Student: The target is the Mu-like prophage FluMu N-terminal domain-containing protein from Thalassospira: MATKKQSIVPTITLEGRDKKGERFVYLAGKSVEVLASEAKDLIDKKQAVAASDLEVSAQPSAPVVEPDPDIATVDQIFAVMENVAEEDFTADGRPKVEALEKLTGLEVTAKRRDAAWEKFVAAENAAGK

The starting binder is this nanobody, numbered sequentially along its chain: QVQLQESGGGLVQAGGSLRLSCAASGRSFHLYNMGWFRQAPGKEREFVAAVGGFGGSTYYADSVKGRFTISRDNAKNTVFLQMNSLKPEDTAVYYCAGYVGTYVSTDPDDYAYWGKGTQVTVSS

Modelled complex:
Amino acid sequence: MATKKQSIVPTITLEGRDKKGERFVYLAGKSVEVLASEAKDLIDKKQAVAASDLEVSAQPSAPVVEPDPDIATVDQIFAVMENVAEEDFTADGRPKVEALEKLTGLEVTAKRRDAAWEKFVAAENAAGK
Amino acid sequence: QVQLQESGGGLVQAGGSLRLSCAASGRSFHLYNMGWFRQAPGKEREFVAAVGGFGGSTYYADSVKGRFTISRDNAKNTVFLQMNSLKPEDTAVYYCAGYVGTYVSTDPDDYAYWGKGTQVTVSS
């Protein structure tokens, strides 16, 4: 069986001497390659995590999604709603995303199209009262 | 937003026919669900018929099914009510109404825009 190496990320700074008496230092948070048997021992002792697992197990709360200026906001979609042509509605009576993309010049998500449509419907009917 | 004007009312003998028209002015008529309502003296306004803005789904009160037909022409911004086999009980002021929404409603409180009405009188 070929000896395998594995990438790990230490959870603490690890120091010691190897079998030849040479000093080593593995810095906390810095990936290093070690023998697979040594990696297993360190992981079992909770002194490291596998580098392949770090993306999964060490990930904090879901990342904050930053605004993308190339994606239309609900308000930008709302502003163009009355300009949607009759042929640019879906079978269920909502404006087609691609028509709104043409009108805004931006990417339009279905969620934001639906939110803007509900806002437009409410505003249009309120104007009649 | 739309403005609505009914026409085609009048006096007709029982068993006769009339066709009501509702002209809409304004923008985006194709978005509007359109309906006909009627109100006889001393009675509450009641639903007659409706047609959806998209797909053209139609709905009728039980009292007019088989006798009345609603239709629309989006190119002319017009809604029609063909009334056949008229009865004295059909005597009322008929109102055209509209609102924007995904689903067609029979509740007059859901309709945002109203015409002034046209009188239909069916004599025996």

Tutor: Every structure and binding effect here is a prediction, since none of these binders has been made or tested.

Student: The first trial combines Y99F, V104P and T106S. Does that weaken or strengthen the association with the target?

Tutor: It is predicted to strengthen it, so this variant becomes the parent sequence. The contacts don't explain why. All three changes lie in the binder's CDR3 loop, where Phe99 only grazes the target's Asn125, as tyrosine does, and positions 104 and 106 form no lasting contact before or after.

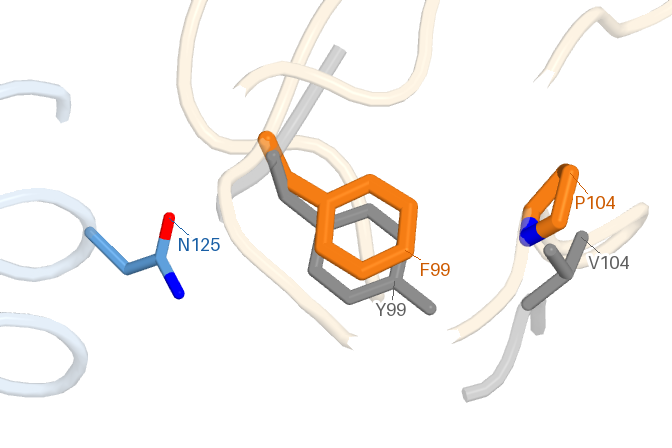
Y99F and V104P are shown with the target's Asn125, old side chains in gray, new ones in orange and target residues in blue. Each close-up shows one of several predicted models, with close polar atoms joined by dashes; the text counts only contacts that most of the models share.

Student: I claim that Y32S with A112I binds better than the parent sequence. Agree or disagree?

Tutor: Disagree; predicted binding is far worse. In the parent, Tyr32 in CDR1 hydrogen-bonds to the target's Glu124, and Ala112 in CDR3 rests against the target's Asn125. Serine may be too short and isoleucine too bulky, but the variant has no reliable placement to confirm either idea.

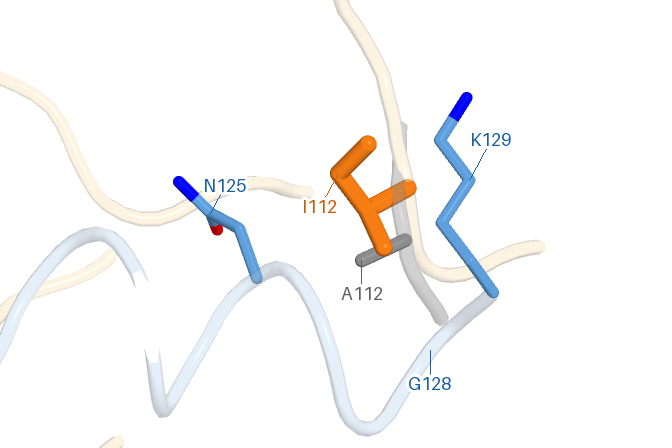
A112I is shown with the target's Asn125, Gly128 and Lys129.

Student: Tell me whether L31W with V100Y affects binding.

Tutor: It seems to: modelled binding weakens greatly. The parent's Leu31 in CDR1 lies against the target's Phe89, Trp117 and Phe120, while Val100 in CDR3 meets the target's Trp117, Val121 and Glu124. Large rings might overfill these mostly hydrophobic sites, though the new contacts are too uncertain to read.

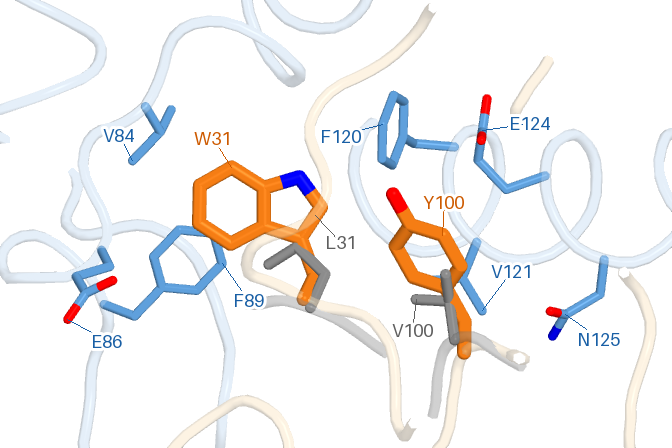
L31W and V100Y are shown with target residues including Phe89, Phe120, Val121 and Glu124.

Student: What is the expected outcome of L31W with F54T?

Tutor: Probably much diminished binding, with no dependable model of the complex. The parent's Phe54 in CDR2 covers the target's Phe89 and Gly93, and threonine offers much less surface. Trp31 appears in another losing pair, which makes it suspect without proving it responsible.

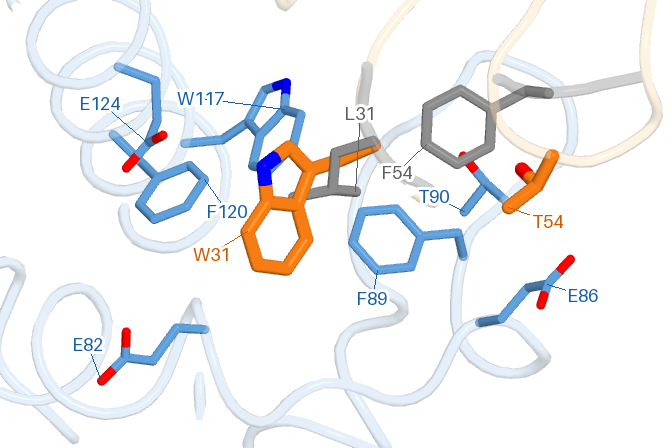
L31W and F54T are shown with target residues including Phe89, Trp117 and Phe120.

Student: Do Y32N and F54L weaken or strengthen the association?

Tutor: They are predicted to weaken it sharply, leaving the binder's position uncertain. Asparagine can hydrogen-bond but may not reach the target's Glu124 as tyrosine does. Leucine remains hydrophobic but lacks a flat face to lay on the target's Phe89 and Gly93.

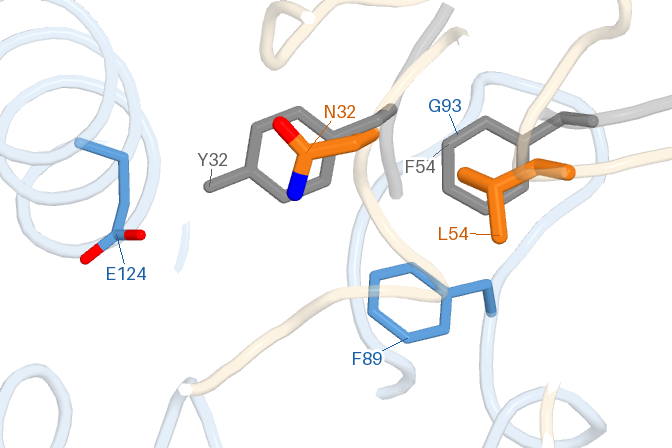
F54L and Y32N are shown with the target's Phe89, Gly93 and Glu124.

Student: Suppose I say that H30R, M34F and F54R make a better binder. Do you agree?

Tutor: No, it is expected to bind worse. In the parent's CDR1, His30 leans on the target's Glu86 and Phe89, while Met34 has no regular contact. Arginine might seem suited to a nearby glutamate, but positions 30 and 54 both give up rings that touch the target's Phe89. No trustworthy arrangement emerges to show which change matters.

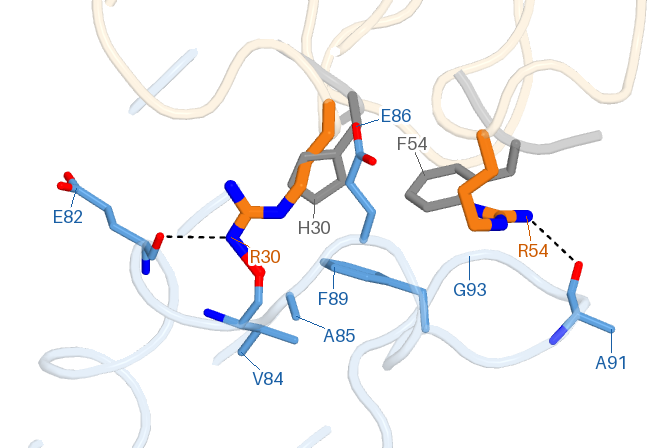
H30R and F54R are shown with target residues including Glu86, Phe89 and Gly93.

Student: Tell me whether F54W with A112L makes a difference.

Tutor: It appears to: computed binding drops steeply. Both side chains grow, one where the parent meets the target's Phe89 and Gly93, the other beside the target's Asn125. Crowding is plausible, but the model cannot settle on a placement.

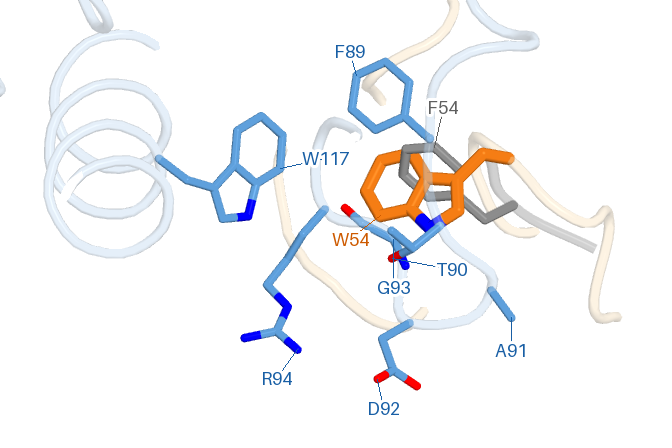
F54W is shown with target residues including Phe89, Asp92 and Gly93.

Student: What should I expect from R27I with L31Y?

Tutor: Probably diminished binding. Arg27 in CDR1 forms a salt bridge with the target's Glu82, whereas uncharged isoleucine finds no steady partner. Tyr31 keeps leucine's contacts with the target's Phe89, Trp117 and Phe120, but the binder's Gln1 lets go of the target's Glu124 and Ala127. The lost charge pair is a likely contributor.

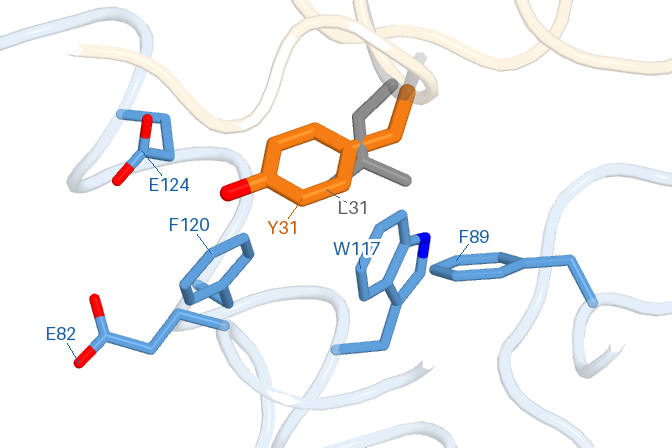
L31Y is shown with the target's Glu82, Phe89, Trp117, Phe120 and Glu124.

Student: Is the association weaker or stronger with F99L and A112F?

Tutor: Much weaker, the prediction says, and the bound arrangement is unclear. The parent's Phe99 only brushes the target's Asn125, while Ala112 sits against it. Isoleucine, leucine and phenylalanine at 112 all accompany large losses, suggesting limited room, although each comes with another change.

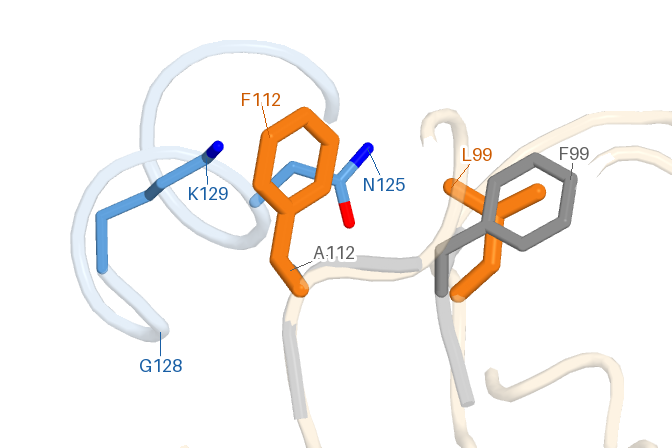
A112F and F99L are shown with the target's Asn125, Gly128 and Lys129.

Student: My claim is that F54H with T102N beats the parent sequence. Agree or disagree?

Tutor: Agree, it is predicted to bind far better and becomes the parent sequence. His54 keeps a flat ring on the target's Phe89 and Gly93. In CDR3, Thr102 hardly reaches the target's Asp92, but Asn102 hydrogen-bonds to that residue's backbone and to the target's Trp117, and lies against Gly93. The binder's Tyr103 gains packing and a backbone hydrogen bond with the same Asp92, while Leu31 trades the target's Trp117 for Glu82. Asparagine's amide can both donate and accept hydrogen bonds, which may suit this spot, but the two changes share the credit.

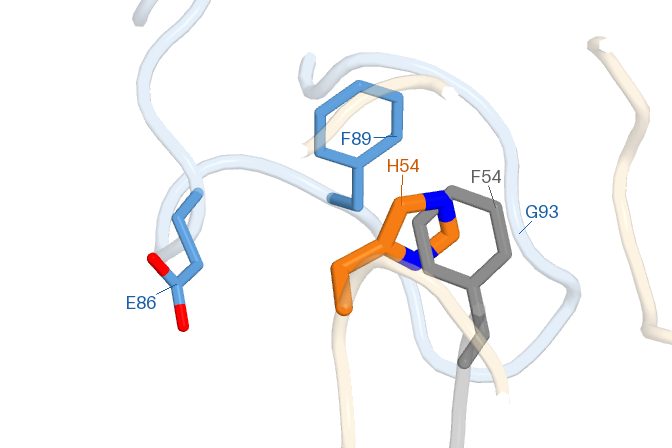
F54H is shown with the target's Glu86, Phe89 and Gly93.

Student: Tell me whether S28P with G52R affects binding.

Tutor: It seems to: modelled binding improves, and both changes join the parent sequence. In CDR2, Gly52 has no stable contact, whereas Arg52 reaches the backbone of the target's Ala91 with a hydrogen bond. In CDR1, Pro28 gives up serine's bond to the backbone of the target's Glu82 and merely skims that residue. The binder's Arg27 adds a salt bridge to the target's Glu124, while Gln1 and Tyr103 lose their hydrogen bonds to the target's Glu124 and Asp92, respectively. The gains apparently outweigh the losses.

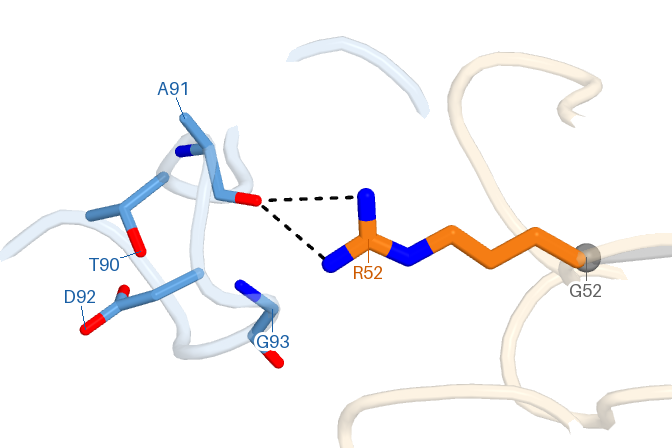
G52R is shown with the target's Thr90, Ala91, Asp92 and Gly93.

Student: What is the expected outcome of R27L with Y32F?

Tutor: Probably greatly diminished binding. Leu27 loses arginine's salt bridges to the target's Glu82 and Glu124. Phe32, lacking tyrosine's hydroxyl, loses the hydrogen bond to that Glu124 and scarcely touches it. This acidic patch seems to favor positive charge and hydrogen-bond donors.

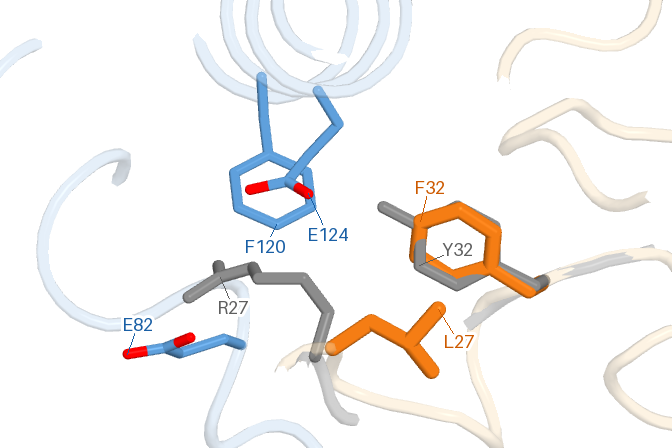
R27L and Y32F are shown with the target's Glu82, Phe120 and Glu124.

Student: Do H54V and N102F weaken or strengthen the association?

Tutor: They weaken it greatly in the prediction. Val54 still meets the target's Phe89 and Gly93 but misses Glu86, which histidine touches in this parent. Phe102 lies against the target's Asp92 and Gly93 without asparagine's hydrogen bonds to Asp92 and Trp117. The binder's Leu31 and Tyr103 also lose some packing, though Arg27 gains some. Hydrophobic contact seems a poor substitute for those polar links.

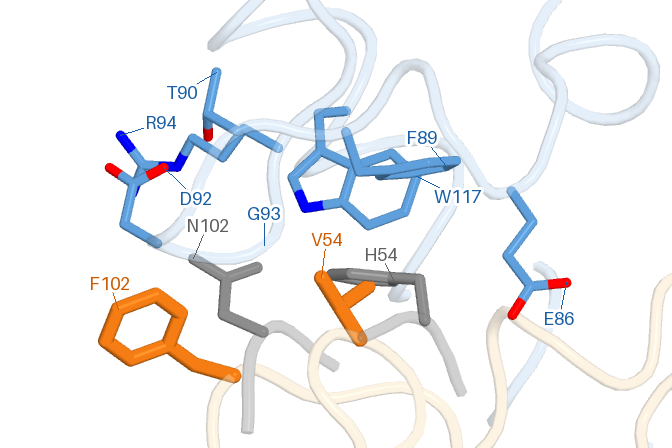
N102F and H54V are shown with target residues including Glu86, Phe89, Asp92, Gly93 and Trp117.

Student: I propose that R27H, P28H and V100I give a better binder. Do you agree?

Tutor: I disagree; computed binding is far worse, and the binder shifts on the target. His27, shorter than arginine and mostly neutral, loses the salt bridges. His28 touches the target's Phe89, while Ile100 keeps the target's Val121 and Glu124 but leaves Trp117. The binder's Leu31 exchanges the target's Glu82 and Phe120 for Trp117, and His30 loses its bond to the backbone of the target's Val84. With so much moving, no single change can take the blame.

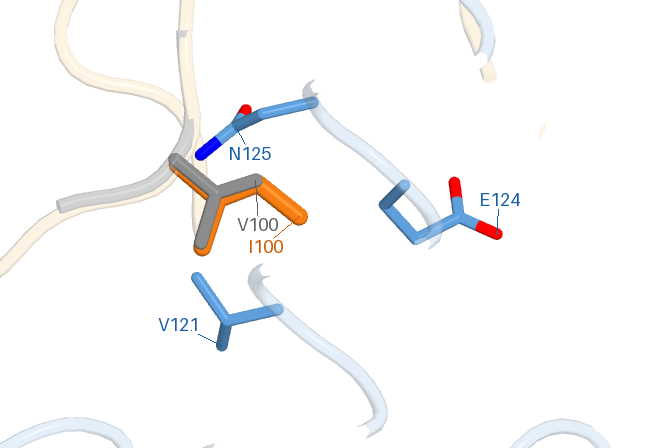
V100I is shown with the target's Val121, Glu124 and Asn125, the old binder laid onto the new pose.

Student: Tell me whether H30R, Y32F and H54G alter binding.

Tutor: They seem to: predicted binding falls heavily, with no credible placement. The parent's His30 bonds to the backbone of the target's Val84 and touches Glu86, and arginine may not reproduce that fit. Phe32 cannot hydrogen-bond to the target's Glu124, and Gly54 has no side chain to cover the target's Phe89.

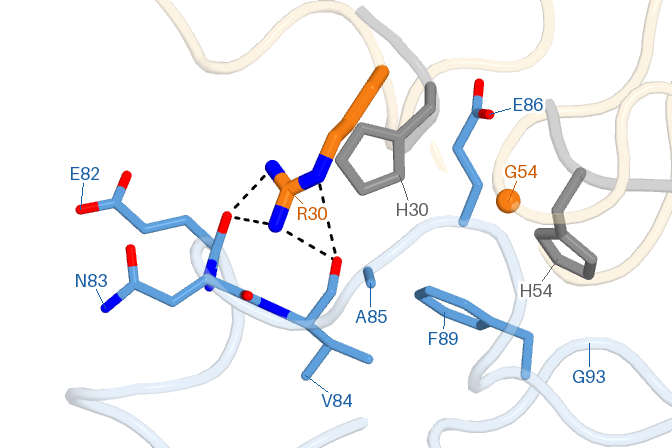
H30R and H54G are shown with target residues including Val84, Glu86, Phe89 and Gly93.

Student: What outcome is expected for L31Y with V100I?

Tutor: Probably much poorer binding, despite some new contacts. Tyr31 keeps leucine's partners, adds the target's Met81 and Trp117, and hydrogen-bonds to the backbone of the target's Met81 and Val84. Ile100 keeps valine's contacts, and His30 and Ala112 gain others. However, the binder's Asn102 loses the target's Gly93 and Trp117, and Tyr103 comes off the target's Asp92. Added bulk may disturb CDR3, so a local gain can cost more elsewhere.

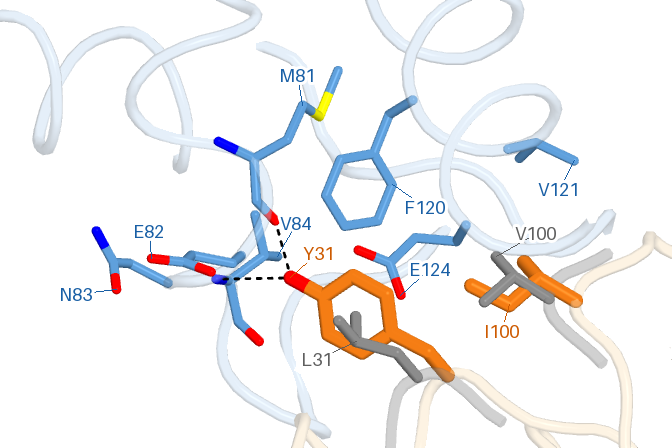
L31Y and V100I are shown with target residues including Met81, Val84, Phe120 and Val121.

Student: Do Y32A and H54N weaken or strengthen the association?

Tutor: They are predicted to weaken it severely, and the complex cannot be modelled reliably. Alanine cannot replace tyrosine's bond to the target's Glu124. Asparagine is polar like histidine but lacks the ring that rests on the target's Glu86, Phe89 and Gly93.

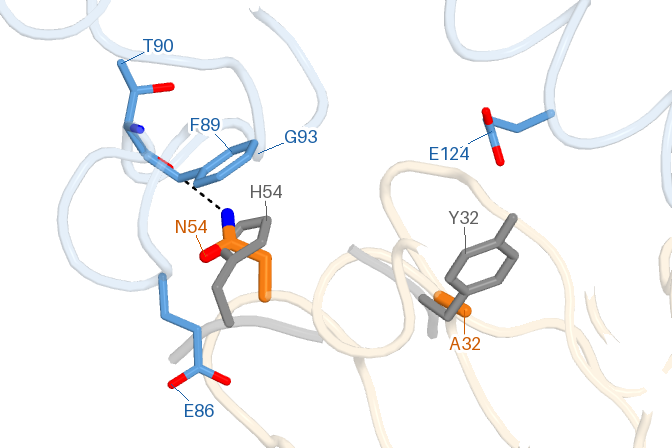
H54N and Y32A are shown with target residues including Glu86, Phe89, Gly93 and Glu124.

Student: Which design comes out best overall?

Tutor: The one carrying S28P, G52R, F54H, Y99F, T102N, V104P and T106S. It has a confidently modelled interface and is predicted to bind far better than the starting nanobody. Its sequence is: QVQLQESGGGLVQAGGSLRLSCAASGRPFHLYNMGWFRQAPGKEREFVAAVRGHGGSTYYADSVKGRFTISRDNAKNTVFLQMNSLKPEDTAVYYCAGFVGNYPSSDPDDYAYWGKGTQVTVSS

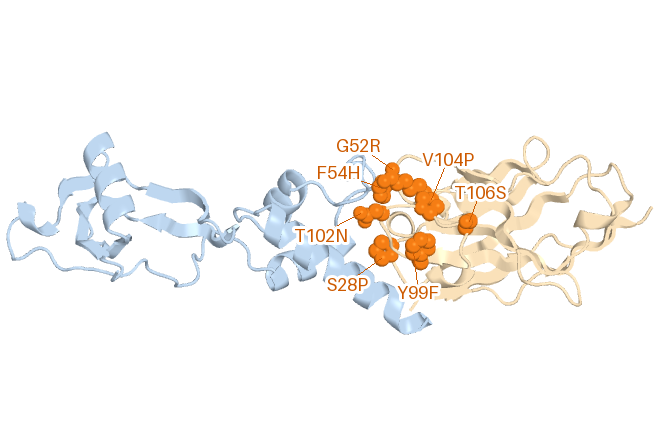
The whole final complex has the target in pale blue, the binder in pale orange and side chains that differ from the start as orange spheres.

Student: What does this target want from a binder?

Tutor: The predictions favor positive charge and a long hydrogen-bond donor at its acidic patch, with the binder's Arg27 facing the target's Glu82 and Glu124, and Tyr32 bonding to that Glu124. Its hydrophobic surface of Phe89, Trp117, Phe120 and Val121 suits modest aliphatic side chains, the binder's Leu31 and Val100.

Along the target's stretch from Val84 to Gly93, they favor compact rings and backbone hydrogen bonds, supplied by the binder's His30, His54, Arg52 and Asn102, the last also bonding to the target's Trp117. The binder's Asn74, Tyr103 and Tyr113 add support that no trial varies.

The predictions argue against removing the charge at binder position 27 or the tyrosine at 32, enlarging 31, 100 or 112, straying from a modest aromatic ring at 54, or making 102 hydrophobic. Every trial combines changes, so each of these preferences remains an inference.